Minibinder variants against the bacterial endoribonuclease MazF

A phenylalanine on one strand of MazF is the landmark of this site, an aromatic ring with acidic side chains nearby. MazF is the RNA-cleaving toxin of a bacterial toxin–antitoxin system. All structures and binding effects here are predictions drawn from modelled interfaces, not measurements.

Target sequence: MYLPKRKDFIWLSFDPQAGHEQMGKRPALVISHDGFNQKMGFAYVCPVSNTQRQNPFYVAIPEGEAVTGVIMVDQLRSLDFRARKAQFICECPDLLFQDVLRRIKPILF

Starting binder, 89 residues: SRLNEELIELQRRAFRALRRKGVKPARKLFAQLPPEDADYRAYEKVARRFREAARKIEEKGGDPEVVRDLRKLADALDRVAEEKRRKAQ

Predicted structure:
Amino acid sequence: MYLPKRKDFIWLSFDPQAGHEQMGKRPALVISHDGFNQKMGFAYVCPVSNTQRQNPFYVAIPEGEAVTGVIMVDQLRSLDFRARKAQFICECPDLLFQDVLRRIKPILF
Amino acid sequence: SRLNEELIELQRRAFRALRRKGVKPARKLFAQLPPEDADYRAYEKVARRFREAARKIEEKGGDPEVVRDLRKLADALDRVAEEKRRKAQ
């Protein structure tokens, strides 16, 4: 079984009972540490969207990456990755991940 | 599965090595790994893409470690494809 690691982009299946289910998958970025994810059986993730809406807590994914869109840092959420059948896409580059961390900081600290 | 975990780790290693040389691996050089439930043809196709990438890097004098890791990944993908093809008969 795939264990989501920090900085992984993953495919998510949304919970059908959440009332906002859209058919298909959406990417997300794993924020929480590997050891935490393994121990707890869930991870904290930021969803990715192709929205063109502007928001100071959206981090644009650079051209040429396997995932496209914006990382919505203000929508950080917990994810039961076993129940949601998380699937690995690729690892997020270090510089992009540091940008994400910089945007999380004002939300949580 | 163990083989899926091996594929993911081989891709991480290869992508990290390319990024250290300033190359974005997902652009024109690489494909995403197939879903675990994809049929054998998807695995064969991605294996060919990684072998082509390895050949191009080798021809340009690229890092032998990257070439080796991409070829290992392609070989692993072909092993999965062979297993899936056998089961489909």

At the start, Ile8, Gln11 and Arg12 on the binder's first helix gather around that ring, target Phe88. Binder Arg12, Arg16 and Arg19 form salt bridges with target Asp8, Glu91 and Glu65, respectively, while Gln32 on the second helix reaches target Ala66 and Ile89. Each step mutates the reference, meaning the best design so far.

Step 1. The predicted interface of Ile8→Val + Arg16→Asn is likely worse than that of the reference, here the starting design. On the first helix, Ile8 rests against target Tyr2 and Phe88, and Arg16 pairs with target Glu91. The variant cannot be placed reliably. Less hydrophobic reach, the lost charge, or both could be responsible, and neither mutation is kept.

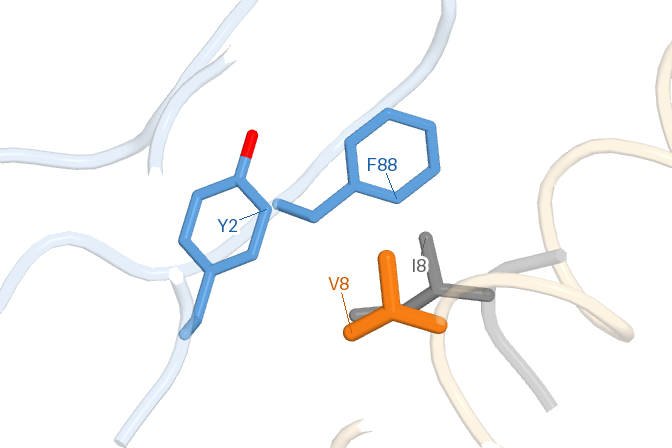
Binder Ile8→Val beside target Tyr2 and Phe88, with the old side chain gray, the new one orange and target residues blue. These views use one predicted model apiece and draw its polar contacts as dashes; some don't hold up in repeat predictions, and the text doesn't count them.

Step 2. The Phe15→Gln + Arg49→Lys variant is judged better than the reference in predicted binding. Phe15, on the first helix, has no stable target contact, whereas Gln15 lies against target Phe88 and Cys90 and hydrogen-bonds to the Ile89 backbone. Position 49, on the third helix, has no lasting contact either way. Binder Arg12 gains a salt bridge to target Glu91 and binder Lys24 meets target Gly64 and Glu65, while binder Gln32 loses its contacts. Location makes position 15 the likelier cause, but the mutations are not tested separately. Both enter the new reference.

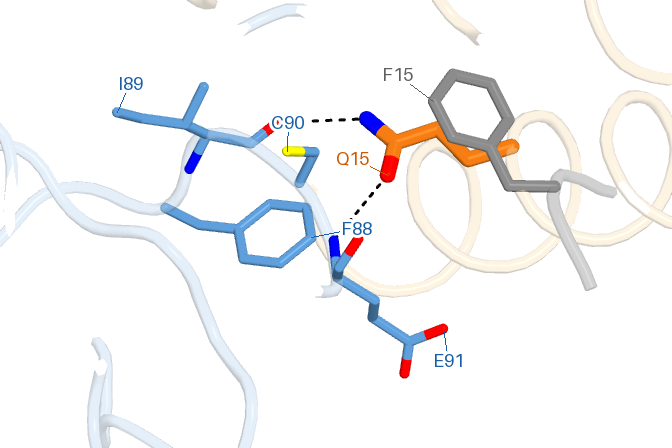
Binder Phe15→Gln with target Phe88, Ile89, Cys90 and Glu91.

Step 3. The Arg12→Thr mutant is predicted to bind far less avidly than the reference. Binder Arg12 bridges target Asp8 and Glu91 and leans on Phe88, despite sitting near the positive charge of target Lys5. With threonine, no dependable binding arrangement emerges. A short, neutral side chain presumably cannot span those acids, so arginine stays.

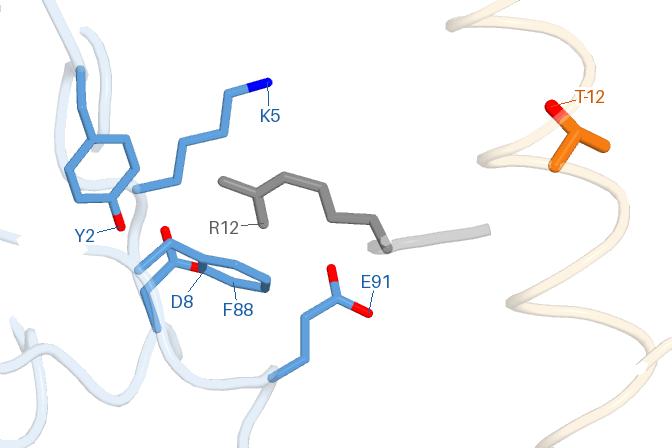
Binder Arg12→Thr, overlaid on the earlier pose, with target Asp8, Phe88 and Glu91.

Step 4. Arg12→Ile is expected to lower affinity sharply. Isoleucine could in principle replace some of arginine's packing against target Phe88, but it offers nothing to target Asp8 or Glu91. The variant's placement is uncertain, and the reference stands.

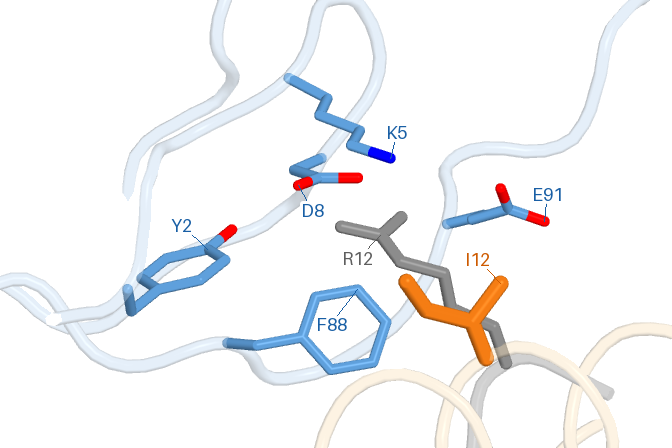
Binder Arg12→Ile, overlaid on the earlier pose, with target Asp8, Phe88 and Glu91.

Step 5. The modelled interface of Arg12→Asn + Lys24→Phe is likely far worse than the reference's. Lys24, on the second helix, touches target Gly64 and Glu65 and hydrogen-bonds to the Glu63 backbone, a bond a phenyl ring cannot make. The variant yields no trustworthy complex and is dropped. Losing the salt bridges of binder Arg12 may be explanation enough, so the effect at position 24 is unknown.

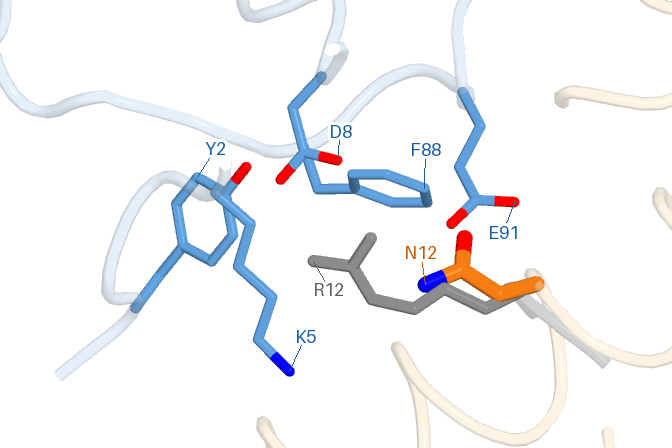
Binder Arg12→Asn, overlaid on the earlier pose, with target Asp8, Phe88 and Glu91.

Step 6. Set against the reference, the Gln15→Val variant is judged about equivalent in computed binding. Valine gives up glutamine's contacts with target Phe88, Ile89 and Cys90. Binder Arg12 also loses its bridge to target Glu91, and binder Lys24 lets go of target Glu63 and Gly64. The contacts do not explain why this costs so little. Perhaps being rid of the bulky phenylalanine matters more than glutamine's own bonds. Gln15 remains.

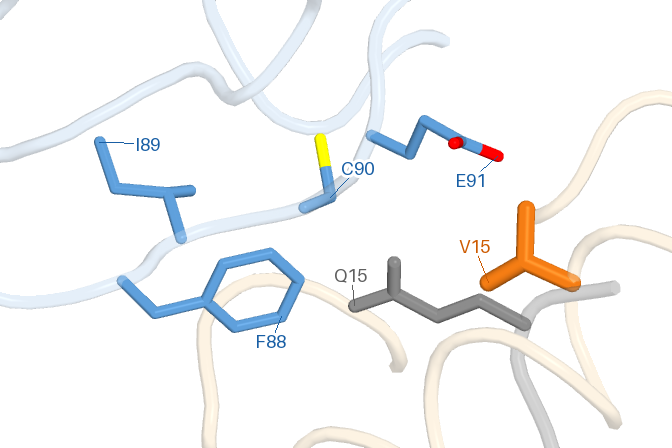
Binder Gln15→Val with target Phe88, Ile89, Cys90 and Glu91.

Step 7. The Arg12→Leu mutant should, by prediction, bind much less avidly than the reference. Leucine suits a helix better than threonine or isoleucine does, yet it too leaves the binding geometry unresolved and is discarded. That suggests the trouble lies in abandoning target Asp8 and Glu91 more than in helix stability.

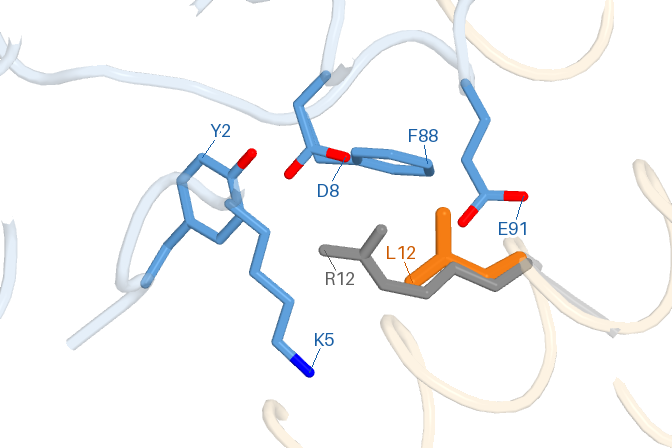
Binder Arg12→Leu, overlaid on the earlier pose, with target Asp8, Phe88 and Glu91.

Step 8. Arg12→Pro is expected to reduce affinity greatly. Proline removes the charge facing target Asp8 and Glu91 and, lacking a backbone amide hydrogen, may also distort the first helix. No convincing complex is obtained, and the reference is unchanged.

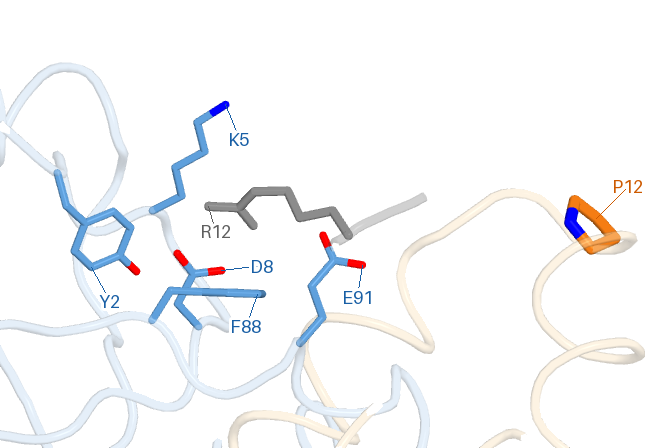
Binder Arg12→Pro, overlaid on the earlier pose, with target Asp8, Phe88 and Glu91.

Step 9. For Arg12→Asp + Arg16→Met, the predicted interface is likely far poorer than that of the reference. Both arginines pair with target Glu91, and Arg12 also holds target Asp8. Methionine is neutral, and aspartate would probably repel those acids. The variant has no reliable placement, so this is inference, and both mutations are set aside.

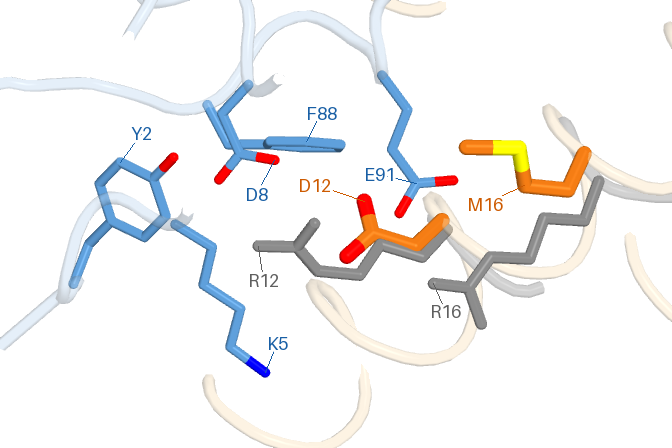
Binder Arg12→Asp + Arg16→Met, overlaid on the earlier pose, with target Asp8, Phe88 and Glu91.

Step 10. Compared with the reference, the Pro25→Ile variant is judged far better in predicted binding. Pro25, on the second helix, only grazes target Glu65 and Ala66, and Ile25 has no persistent target contact, but the binder shifts on the target. Its Arg27 trades a hydrogen bond to the target Ala66 backbone for a salt bridge with target Glu65. Binder Ala31 settles on target Ala66, and the backbone of binder Leu33 bonds to target Gln87, while binder Lys24 releases target Glu63 and Glu65. The benefit looks indirect, with proline's removal perhaps letting the helix seat better. This variant becomes the reference.

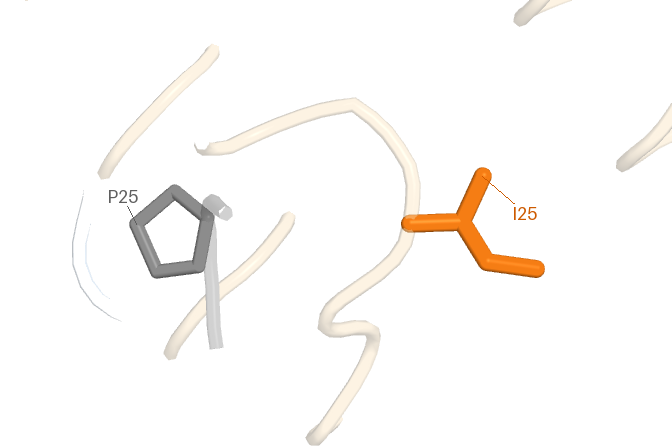
Binder Pro25→Ile, with the old binder overlaid on the new pose and no target residue near enough to draw.

Step 11. The Arg12→Lys mutant is predicted to bind far less tightly than the reference. Lysine keeps the salt bridge to target Asp8 and the packing on Phe88, but touches Glu91 without pairing with it. The links from binder Arg27 to target Glu65 and binder Leu33 to target Gln87 also go. Charge alone seems insufficient, probably because lysine's amine cannot serve both acids as arginine's broad guanidinium does. Arginine is retained.

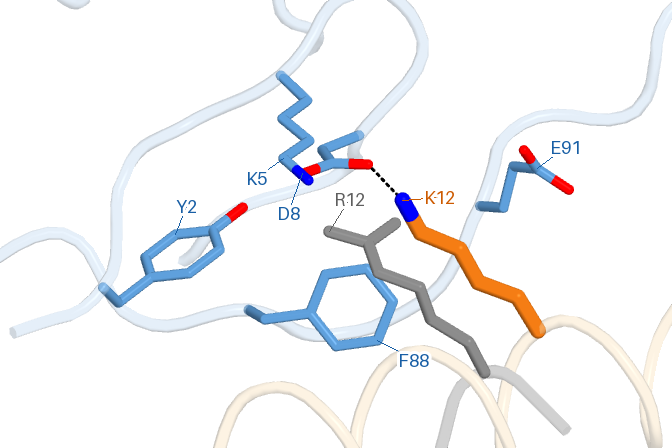
Binder Arg12→Lys with target Lys5, Asp8, Phe88 and Glu91.

Step 12. Phe30→Trp is expected to cause a large drop in affinity. Phe30, on the second helix, just brushes target Ala66 and Ile89. Tryptophan packs against target Ala66, as does binder Arg27, while binder Ala31 loses that contact. The Arg27 bridge to target Glu65 disappears, as does a backbone hydrogen bond from binder Pro34 to target Gln87. The larger ring may push its neighbours out of position, and it is not kept.

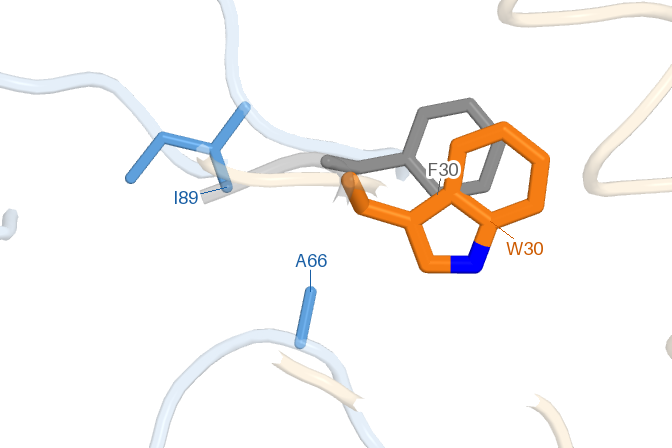
Binder Phe30→Trp with target Ala66 and Ile89.

Step 13. The computed interface of Arg27→Lys + Glu36→Gln is likely much worse than the reference's. Lys27 still pairs with target Glu65 and adds contact with Gly64, while binder loop residue 36 goes from skimming target Met1 to skimming Gln87. Binder Gln11 replaces Gln15 in bonding to the target Ile89 backbone. Binder Arg12 loses its bridge to target Glu91 and presses against target Lys5, and binder Leu33 loses its bond to target Gln87. These distant changes may explain the drop, but cannot be assigned to either mutation. Neither is carried forward.

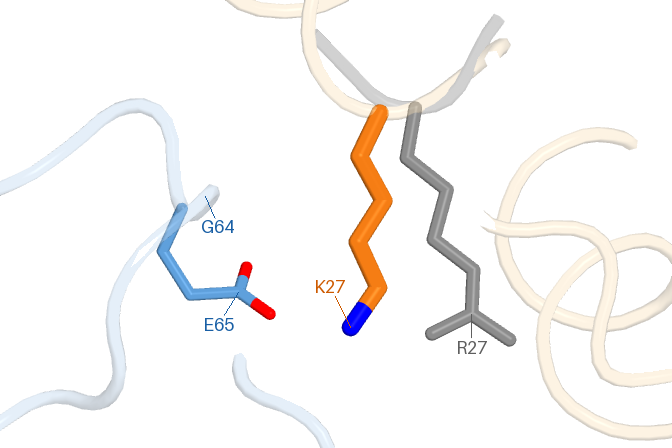
Binder Arg27→Lys, with the old binder overlaid on the new pose, beside target Gly64 and Glu65.

Step 14. The Arg12→Pro variant, now built on the reference containing Ile25, is judged far worse in predicted binding. Again the binder has no well-defined position, and the mutation is dropped. The contacts gained in step 10 apparently cannot make up for losing arginine's hold on target Asp8, Phe88 and Glu91.

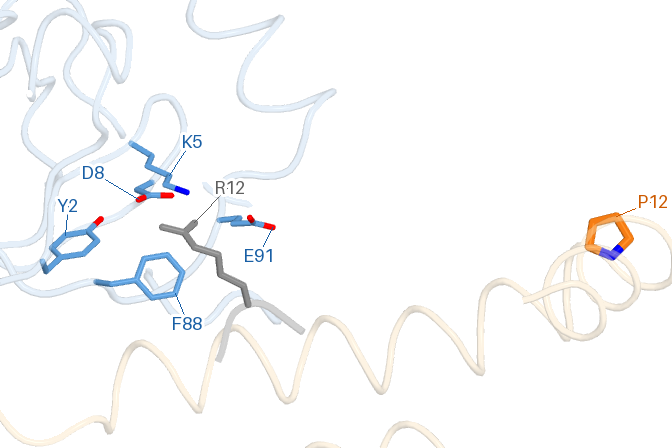
Binder Arg12→Pro, overlaid on the earlier pose, with target Asp8, Phe88 and Glu91.

Step 15. The Arg12→Glu mutant should, as modelled, bind far less avidly than the reference. Glutamate might suit nearby target Lys5, but it brings negative charge to where arginine bridges target Asp8 and Glu91. No reliable complex results, suggesting that the acids dominate this spot. The reference holds.

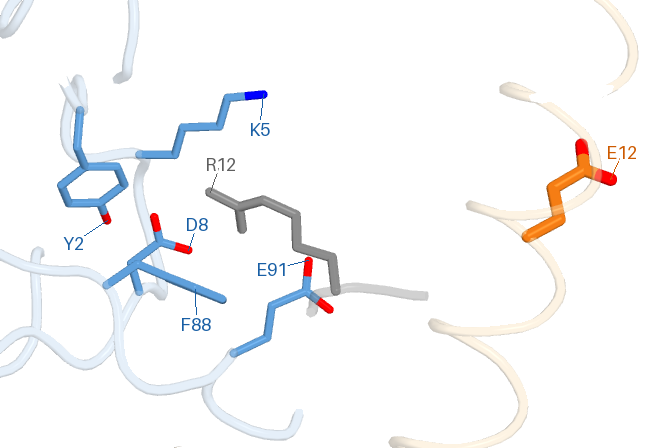
Binder Arg12→Glu, overlaid on the earlier pose, with target Lys5, Asp8, Phe88 and Glu91.

Step 16. Arg19→His is expected to weaken affinity severely. Arg19, on the first helix, pairs with target Glu65, hydrogen-bonds to the Glu91 backbone and rests on Pro93. Histidine keeps the packing, but makes only a hydrogen bond to target Glu65 and misses Glu91. The bonds from binder Gln15 to target Ile89 and binder Leu33 to target Gln87 vanish too. Histidine is probably too short and too weakly charged, so Arg19 stays.

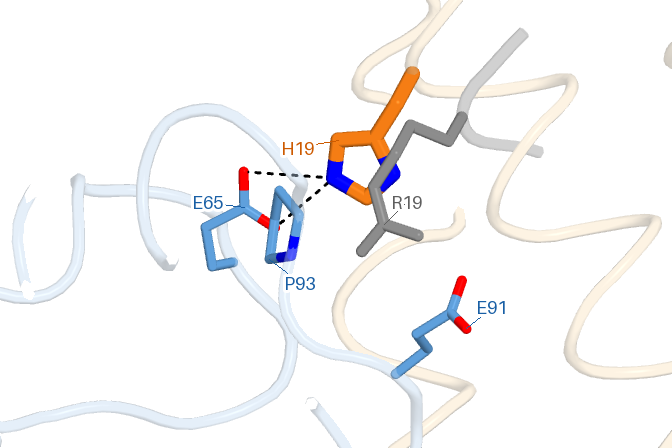
Binder Arg19→His with target Glu65, Glu91 and Pro93.

Step 17. The predicted interface of Arg27→Met is likely better than that of the reference. Methionine gives up the salt bridge to target Glu65 and only lightly touches Gly64, Glu65 and Ala66, so the contacts do not explain the gain. Possibly binder Arg19 already satisfies that acid, and a neutral, helix-friendly residue eases the crowding of positive charges. The mutation is kept.

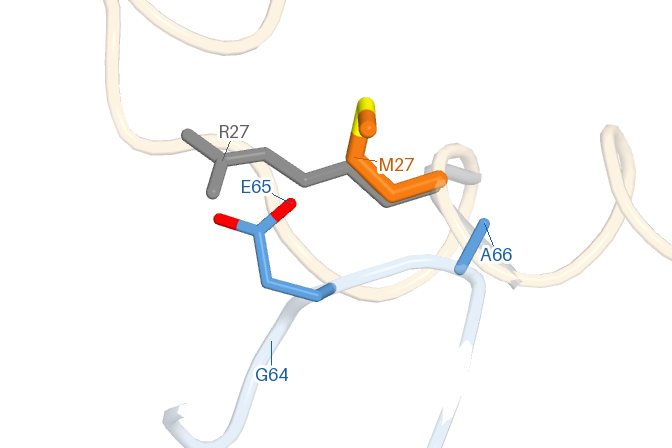
Binder Arg27→Met with target Gly64, Glu65 and Ala66.

The best design overall carries Phe15→Gln + Pro25→Ile + Arg27→Met + Arg49→Lys. Its interface is confidently modelled, and its predicted binding is far better than the start's.

Final sequence: SRLNEELIELQRRAQRALRRKGVKIAMKLFAQLPPEDADYRAYEKVARKFREAARKIEEKGGDPEVVRDLRKLADALDRVAEEKRRKAQ

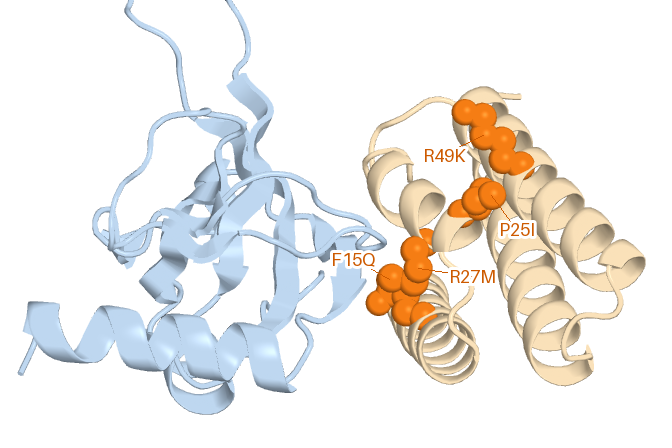
The final complex, with MazF pale blue, the binder pale orange and side chains that differ from the start as orange spheres.

The predictions favor a first helix that covers target Phe88 and presents arginines to the surrounding acids. Binder Arg12 is the clearest requirement, bridging target Asp8 and Glu91, and even lysine fails to replace it. Binder Arg19 appears to need similar reach to link target Glu65 with the Glu91 backbone. The binder's hydrophobic Ile8 and charged Arg16 are worth keeping, though neither is tested alone. At binder position 15, glutamine bonds to the target backbone, but valine does about as well.

On the second helix, the predictions prefer isoleucine to proline at 25 and methionine to arginine at 27, with small Ala31 lying against target Ala66 and bonding through its backbone to target Trp11. The backbones of binder Leu33 and Pro34 should stay within reach of target Gln87, since losing either bond accompanies large predicted losses. Avoid short, hydrophobic or acidic residues at binder position 12, histidine at 19, tryptophan at 30 and proline at the tested helical positions.